Student: An arginine on a target loop meets an aspartate, a histidine, a serine and an isoleucine of this nanobody. The target is an antibiotic biosynthesis monooxygenase family protein from uncultured Cohaesibacter sp.

Target sequence: MKRRMKRARSKTPGRPASRHSVKQNGDKTMYVAMNRFLVKKGFEEAFESIWANRESKLTDMDGFLHFDLLKGDETEDGYVLYASHAIWRDEDSFTGWTKSAQFRESHARVKPTVEYKGRPNLELFTAVEGLSIKNWDA

Starting nanobody: DVQLVESGGGVVQPGGSLRLSCVASGYGFVLYDFGWYRQAPGKEREKVAHISYWGITDYADSAKGRFTISRDESKNTVYLQMNSLRPEDTAAYYCRADLNAKPADYWGQGTLVTVSS

A model of the two together, with the target as the first chain:
Amino acid sequence: MKRRMKRARSKTPGRPASRHSVKQNGDKTMYVAMNRFLVKKGFEEAFESIWANRESKLTDMDGFLHFDLLKGDETEDGYVLYASHAIWRDEDSFTGWTKSAQFRESHARVKPTVEYKGRPNLELFTAVEGLSIKNWDA
Amino acid sequence: DVQLVESGGGVVQPGGSLRLSCVASGYGFVLYDFGWYRQAPGKEREKVAHISYWGITDYADSAKGRFTISRDESKNTVYLQMNSLRPEDTAAYYCRADLNAKPADYWGQGTLVTVSS
């Protein structure tokens, strides 16, 4: 079981469900962006380094909720599956990110040489209304 | 939506070089895959080179070793460096942008490359 290393700073003041304005994010119209990569075994460290120091650019963005770089199993032909996994409050927040200087700056960096199988796949999802379940504090 | 404007075409001698540019306007440049295609008179348009939003490249056999596609996110520009040009490279060259996650593609107006002595 993976231990959660999430800092307490992920909680924000003013998220009551009671008397205050009901500003719910993500659970009705949450928007998820995923990129899938098949990385040749031996290039994992180089590939993972591309994602280092990205936290500060993302946490500045309105509507950014969560990011993981996910690592899967090695395929039989010698590749490791990776997925970047970003959760946004809504599609407009994701679109705002793609138009931002922070997005451009994060994607203008020179990347180390990595061998891939094929091209990465960008996949975009809207949460199905009424079917989201959240238990972040479990 | 993205709009594409090609430039850099011209007349060059066999063995010469040209660099084509494709400037993209609109939002989301870094999300798009880009390609260079060409069409000679009386022929079908064919892929020459492709670069994904992540920078992974792919080339037609006729272009391998001679042509290099690249992208510069800071200038919203895609390049095709063409070296060792041959008369059979004479064609109108078109830039294409496509969004991997959604069915949308866009084309530029084209730039003419003529390779002759």

How do they fit together?

Tutor: That is Arg119, numbering each chain sequentially rather than by an antibody scheme. The binder's CDR2 lies against that loop and nearby hydrophobic residues, CDR1 meets a helical surface, and CDR3 reaches the target strand carrying Leu122 and Leu124. All structures and binding changes here are computed, not measured. Each step builds on the best design so far, the reference.

Student: The first step is p.Tyr27His/p.Val30Ile/p.Ser52Asn. Binder Tyr27 rests on target Thr95 and Lys99, Val30 on Phe103 and His107, and Ser52 on Arg119. What happens?

Tutor: Predicted affinity is lower, so the start remains the reference. No reliable bound arrangement emerges, leaving no contacts to explain the loss.

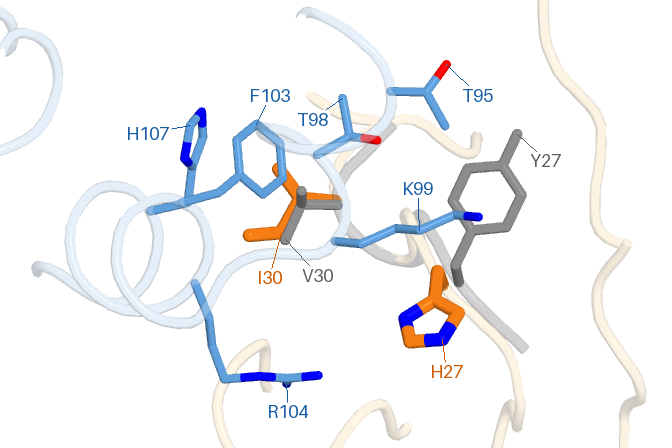
The substitutions p.Val30Ile/p.Tyr27His, old side chains gray and new ones orange, with target Thr95, Lys99, Phe103 and His107 in blue. In every panel, a dashed line is a polar contact in that particular model; the description keeps to bonds found in a majority of the models.

Student: What about p.Val30Pro alone, replacing the valine against target Phe103 and His107?

Tutor: Predicted affinity is about the same, and the reference stays. Proline keeps the Phe103 contact but not His107, suggesting that another compact nonpolar residue can serve here.

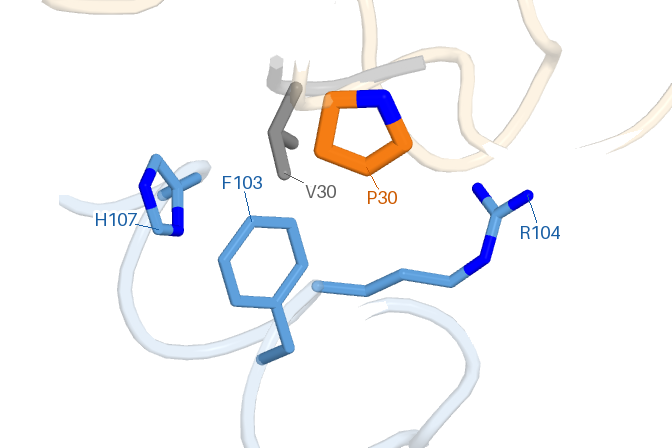
The substitution p.Val30Pro beside target Phe103, Arg104 and His107.

Student: Next is p.Val30Pro/p.Tyr53His/p.Asn100Gln. Besides that valine, it changes Tyr53, which hydrogen-bonds to target Asn35 and touches Pro120 and Leu122, and Asn100, which bonds to the target's Leu122 backbone.

Tutor: This is a predicted gain and becomes the reference. Pro30 and His53 preserve their predecessors' contacts, while Gln100 touches target Arg119 and hydrogen-bonds to the backbone of Pro120 and Leu122. Glutamine's longer reach may help, though its effect is not isolated.

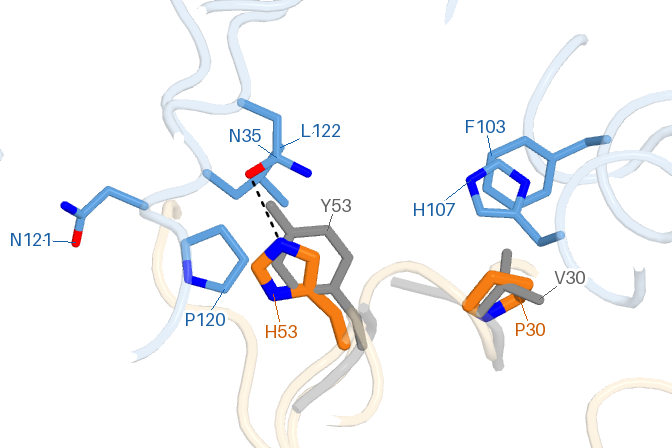
The substitutions p.Tyr53His/p.Val30Pro with target Asn35, Phe103, His107, Pro120 and Leu122.

Student: Binder Asp58 has no lasting contact with the target. What does p.Asp58Glu do?

Tutor: It leaves predicted affinity essentially unchanged and is not kept. Glu58 forms a salt bridge with target Arg119, but that arginine also sits near the binder's positive Lys47 and loses its contact with Gln100. These effects may cancel.

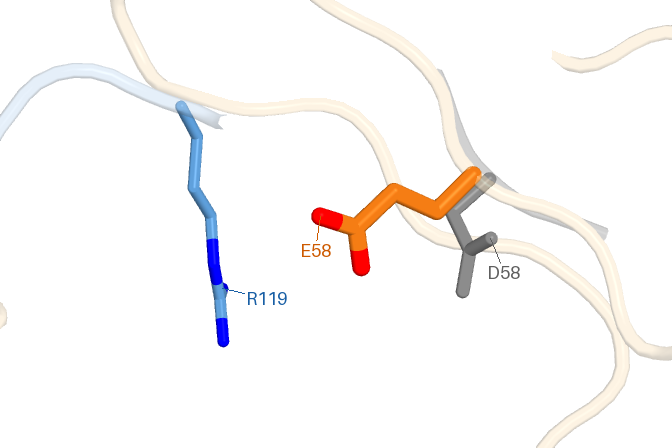
The substitution p.Asp58Glu with target Arg119.

Student: And p.Trp54Asn/p.Gln100Thr/p.Lys102Arg? Trp54 sits among target Phe37, Ile50, Trp51, Lys111, Tyr116 and Pro120, hydrogen-bonding to Tyr116. Gln100 has those backbone bonds, and Lys102 pairs with target Glu91.

Tutor: Predicted affinity decreases sharply, and the reference stands. There is no trustworthy model of the complex. A small polar asparagine would plausibly leave tryptophan's hydrophobic pocket unfilled, but the other substitutions may contribute.

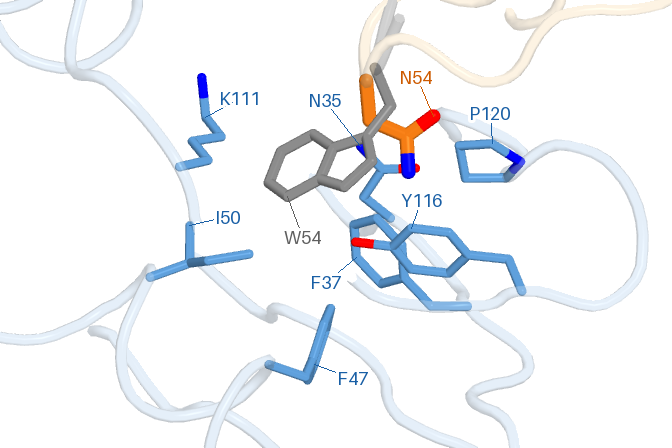
The substitution p.Trp54Asn among target Phe37, Ile50, Lys111, Tyr116 and Pro120.

Student: Then comes p.Pro103Gly, at a CDR3 position with no persistent target contact.

Tutor: It is favored by the calculation and carried forward. Gly103 makes no steady contact either. Binder Lys102 gains a hydrogen bond to target Tyr31, while Gln100 loses its backbone bonds and its contact with target Arg119. Glycine may let the loop settle differently, but the contacts do not clearly explain the gain.

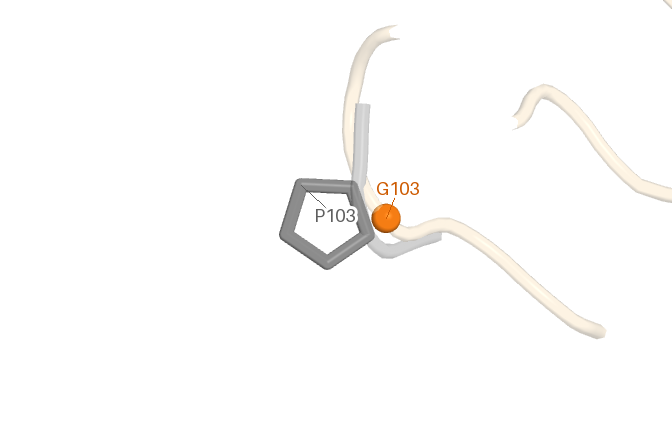
The substitution p.Pro103Gly, with no target residue close enough to draw.

Student: How does p.Pro30Ile/p.Ile56Tyr/p.Ala101Val fare? Pro30 touches target Phe103 and His107, Ile56 lies against target Tyr116 and Arg119, and Ala101 meets target Leu124.

Tutor: It brings a large predicted loss and is discarded. The binder cannot be placed with confidence. Every replacement is bulkier, so crowding is possible, though unproven.

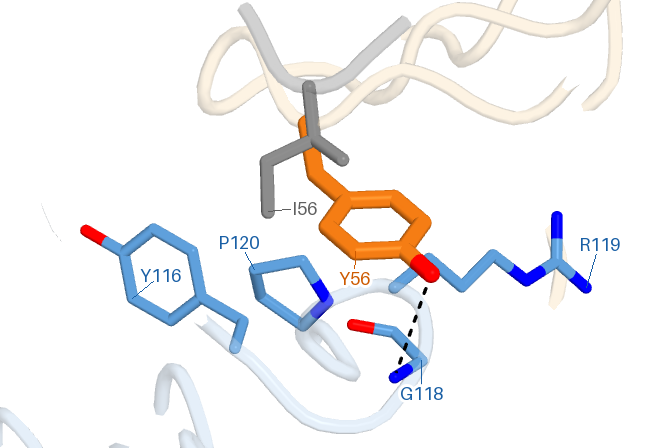
The substitution p.Ile56Tyr near target Tyr116, Arg119 and Pro120.

Student: What if only the alanine against target Leu124 changes, with p.Ala101Pro?

Tutor: Predicted binding holds level, so the reference keeps alanine. Proline touches target Leu122 as well as Leu124, but that extra nonpolar contact apparently adds little here.

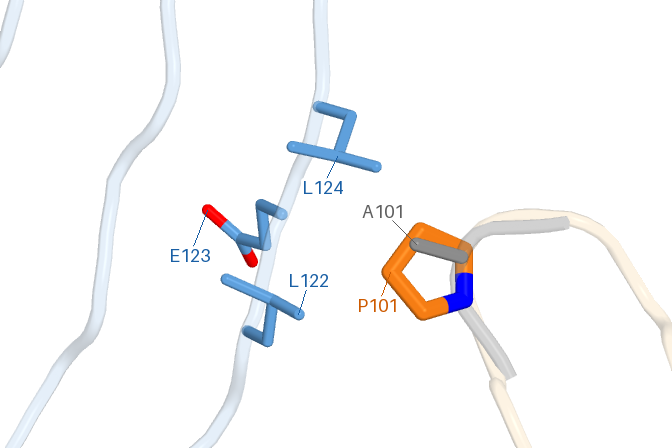
The substitution p.Ala101Pro beside target Leu122, Glu123 and Leu124.

Student: Now p.Gly28Ala/p.His53Arg/p.Trp54Asn. Gly28 grazes target Thr98, His53 bonds to target Asn35 and touches Pro120, Asn121 and Leu122, and Trp54 occupies its pocket.

Tutor: The calculation strongly disfavors it, and nothing is kept. It yields no dependable structure. Both steps containing p.Trp54Asn fare badly, which points toward the tryptophan without isolating it.

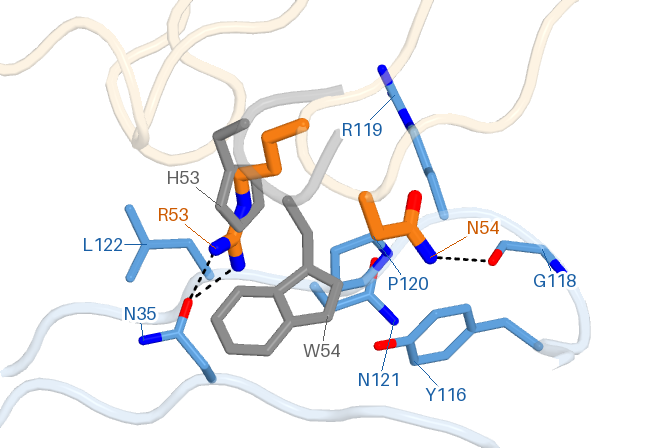
The substitutions p.Trp54Asn/p.His53Arg with target Asn35, Tyr116, Pro120 and Leu122.

Student: What of p.Leu31Phe/p.Ser52Pro/p.Lys102Arg? Leu31 contacts target Thr98, Phe103 and Leu122, Ser52 contacts target Arg119, and Lys102 meets target Tyr31, Glu91 and Leu124.

Tutor: Predicted affinity is far lower, leaving the reference in place. The binding geometry is too uncertain to show why. Proline might distort CDR2, or phenylalanine might overfill leucine's space.

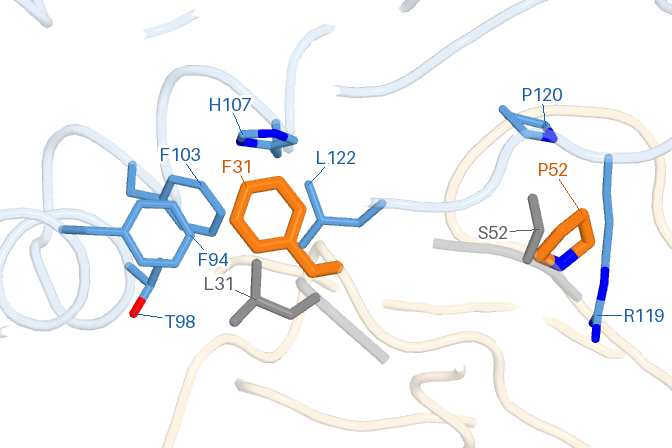
The substitutions p.Leu31Phe/p.Ser52Pro with target Thr98, Phe103, Arg119 and Leu122.

Student: The substitution p.Asp58Glu returns, now alongside binder Gly103. Asp58 still lacks a stable partner on the target.

Tutor: Again there is no appreciable predicted change, and aspartate stays. The salt bridge to target Arg119 reappears, this time without the other contact changes. A simpler reading of both steps is that the bridge barely repays the cost of taking water from its charges.

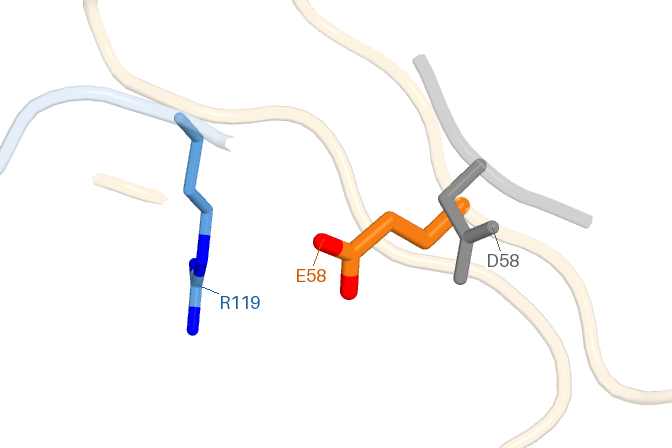
The substitution p.Asp58Glu beside target Arg119.

Student: Next, p.Leu31Ile/p.Asp33Met/p.Leu99Ile. Leu31 touches target Thr98, Phe103 and Leu122, Asp33 forms a salt bridge with target Arg119, and Leu99 just brushes target Leu122.

Tutor: This is predicted to diminish binding greatly and is dropped. Ile31 keeps leucine's partners, Ile99 has none that last, and Met33 touches Arg119 without pairing with its charge. Binder His50 and Ser52 lose their packing against Arg119, and His53 leaves target Leu122, although Ile56 gains target Pro120. Disruption around the arginine is a plausible cause.

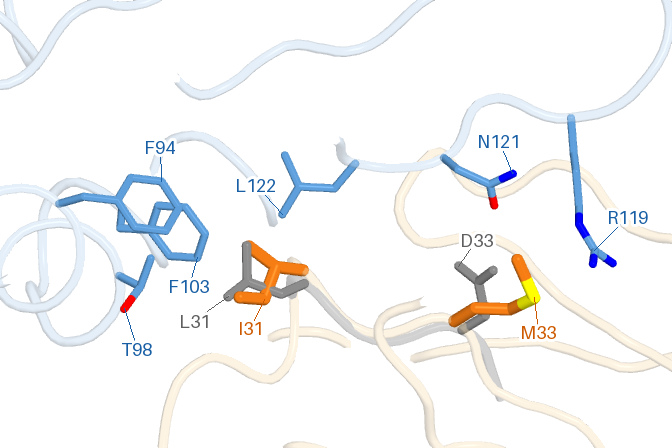
The substitutions p.Leu31Ile/p.Asp33Met with target Thr98, Phe103, Arg119 and Leu122.

Student: And p.Leu99Phe/p.Ala101Pro/p.Ala104Leu, all in CDR3? Leu99 skims target Leu122, Ala101 touches target Leu124, and Ala104 has no regular contact.

Tutor: Predicted affinity increases, making this the reference. Phe99 reaches Leu124, Pro101 covers both target leucines, and Leu104 finds no steady partner. Binder Gln100 regains its backbone bonds and Ile56 meets target Pro120, while His53 loses Leu122 and Lys102 loses its bonds to target Tyr31 and Glu91. Better nonpolar cover of the strand may explain it. Since p.Ala101Pro alone is neutral, the gain seems to need at least one of its companions.

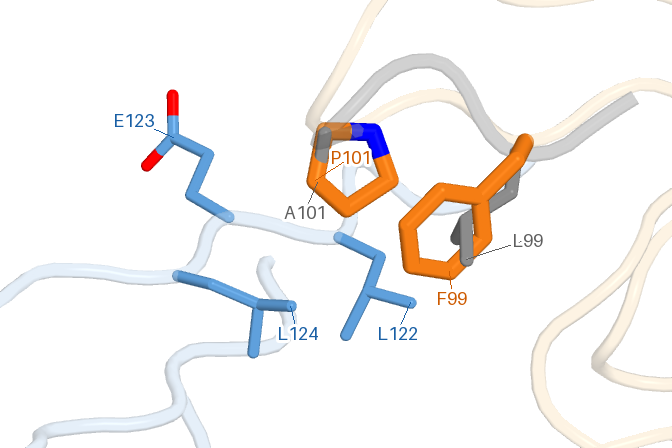
The substitutions p.Ala101Pro/p.Leu99Phe with target Leu122, Glu123 and Leu124.

Student: What follows from p.Tyr27Phe/p.Asp33Lys/p.Asp98Trp? Tyr27 rests on target Thr95 and Lys99, Asp33 now only grazes target Arg119, and Asp98 has no lasting contact.

Tutor: A large predicted loss follows, so the reference holds. Phe27 retains only Lys99, Lys33 hydrogen-bonds to target Asn121, and Trp98 makes no steady contact. Target Arg119 trades binder His50 for Ile56 and Asp58, and Gln100 loses its bond to target Pro120. The new positive charge may displace the arginine, though the other substitutions could also matter.

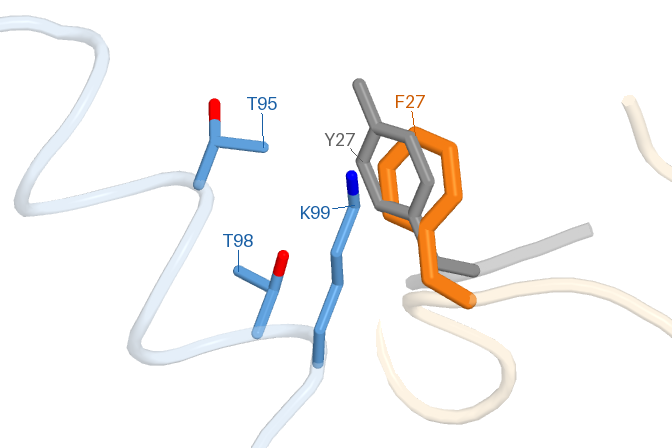
The substitution p.Tyr27Phe near target Thr95, Thr98 and Lys99.

Student: How about p.Tyr27Gly/p.Pro30Gln/p.Pro101Glu? Tyr27 lies on target Thr95 and Lys99, Pro30 on Phe103 and His107, and Pro101 on Leu122 and Leu124.

Tutor: It is heavily disfavored by the calculation and set aside. Gly27 loses tyrosine's contacts, Gln30 keeps only Phe103, and Glu101 lies against target Glu123 and Leu124. Binder Phe99 gains Leu122, but Gln100 loses its backbone bonds. Reduced packing and neighboring negative charges may both hurt.

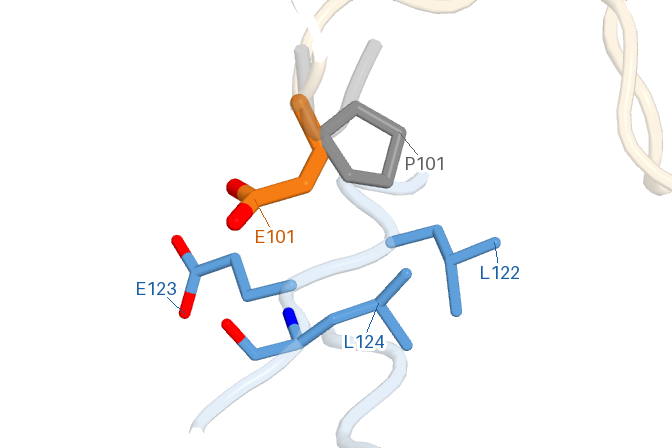
The substitution p.Pro101Glu with target Leu122, Glu123 and Leu124.

Student: Which design comes out best overall?

Tutor: The one carrying p.Val30Pro/p.Tyr53His/p.Leu99Phe/p.Asn100Gln/p.Ala101Pro/p.Pro103Gly/p.Ala104Leu. Its predicted affinity is far higher than the start's, and its interface is modelled with confidence.

Final sequence: DVQLVESGGGVVQPGGSLRLSCVASGYGFPLYDFGWYRQAPGKEREKVAHISHWGITDYADSAKGRFTISRDESKNTVYLQMNSLRPEDTAAYYCRADFQPKGLDYWGQGTLVTVSS

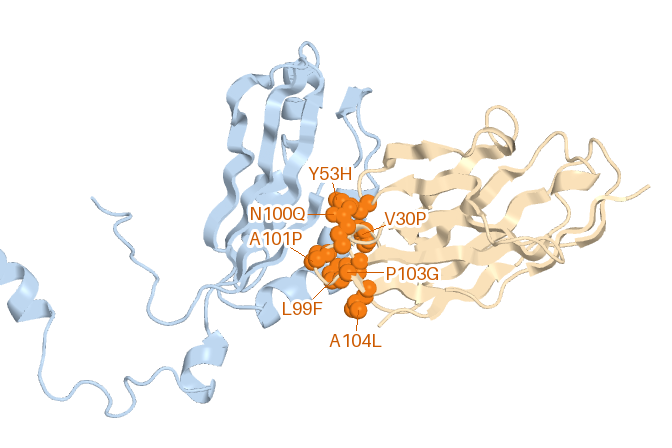
The whole final complex, target pale blue and binder pale orange, with side chains that differ from the start as orange spheres.

Student: So what does this target want from a binder?

Tutor: The predictions favor a large aromatic at binder position 54, in the pocket around target Phe37, Trp51 and Tyr116, and a hydrogen-bonding ring at 53 facing target Asn35. Around target Arg119, they favor keeping binder Asp33, His50 and Ser52, with Ile56 nearby. The helical surface appears suited to binder Tyr27, a compact nonpolar residue at 30, and Leu31.

In CDR3, the favored combination puts nonpolar residues at 99 and 101 over the target's leucines, glutamine at 100 within reach of its backbone, and glycine at 103. Only that glycine shows a predicted gain by itself, so the other preferences are inferred largely from grouped substitutions.

With that caution, the predictions argue against a small polar residue at binder position 54, removing or reversing the charge at 33, stripping the side chain from 27, or placing an acid at 101. An extra salt bridge from position 58 brings no predicted benefit.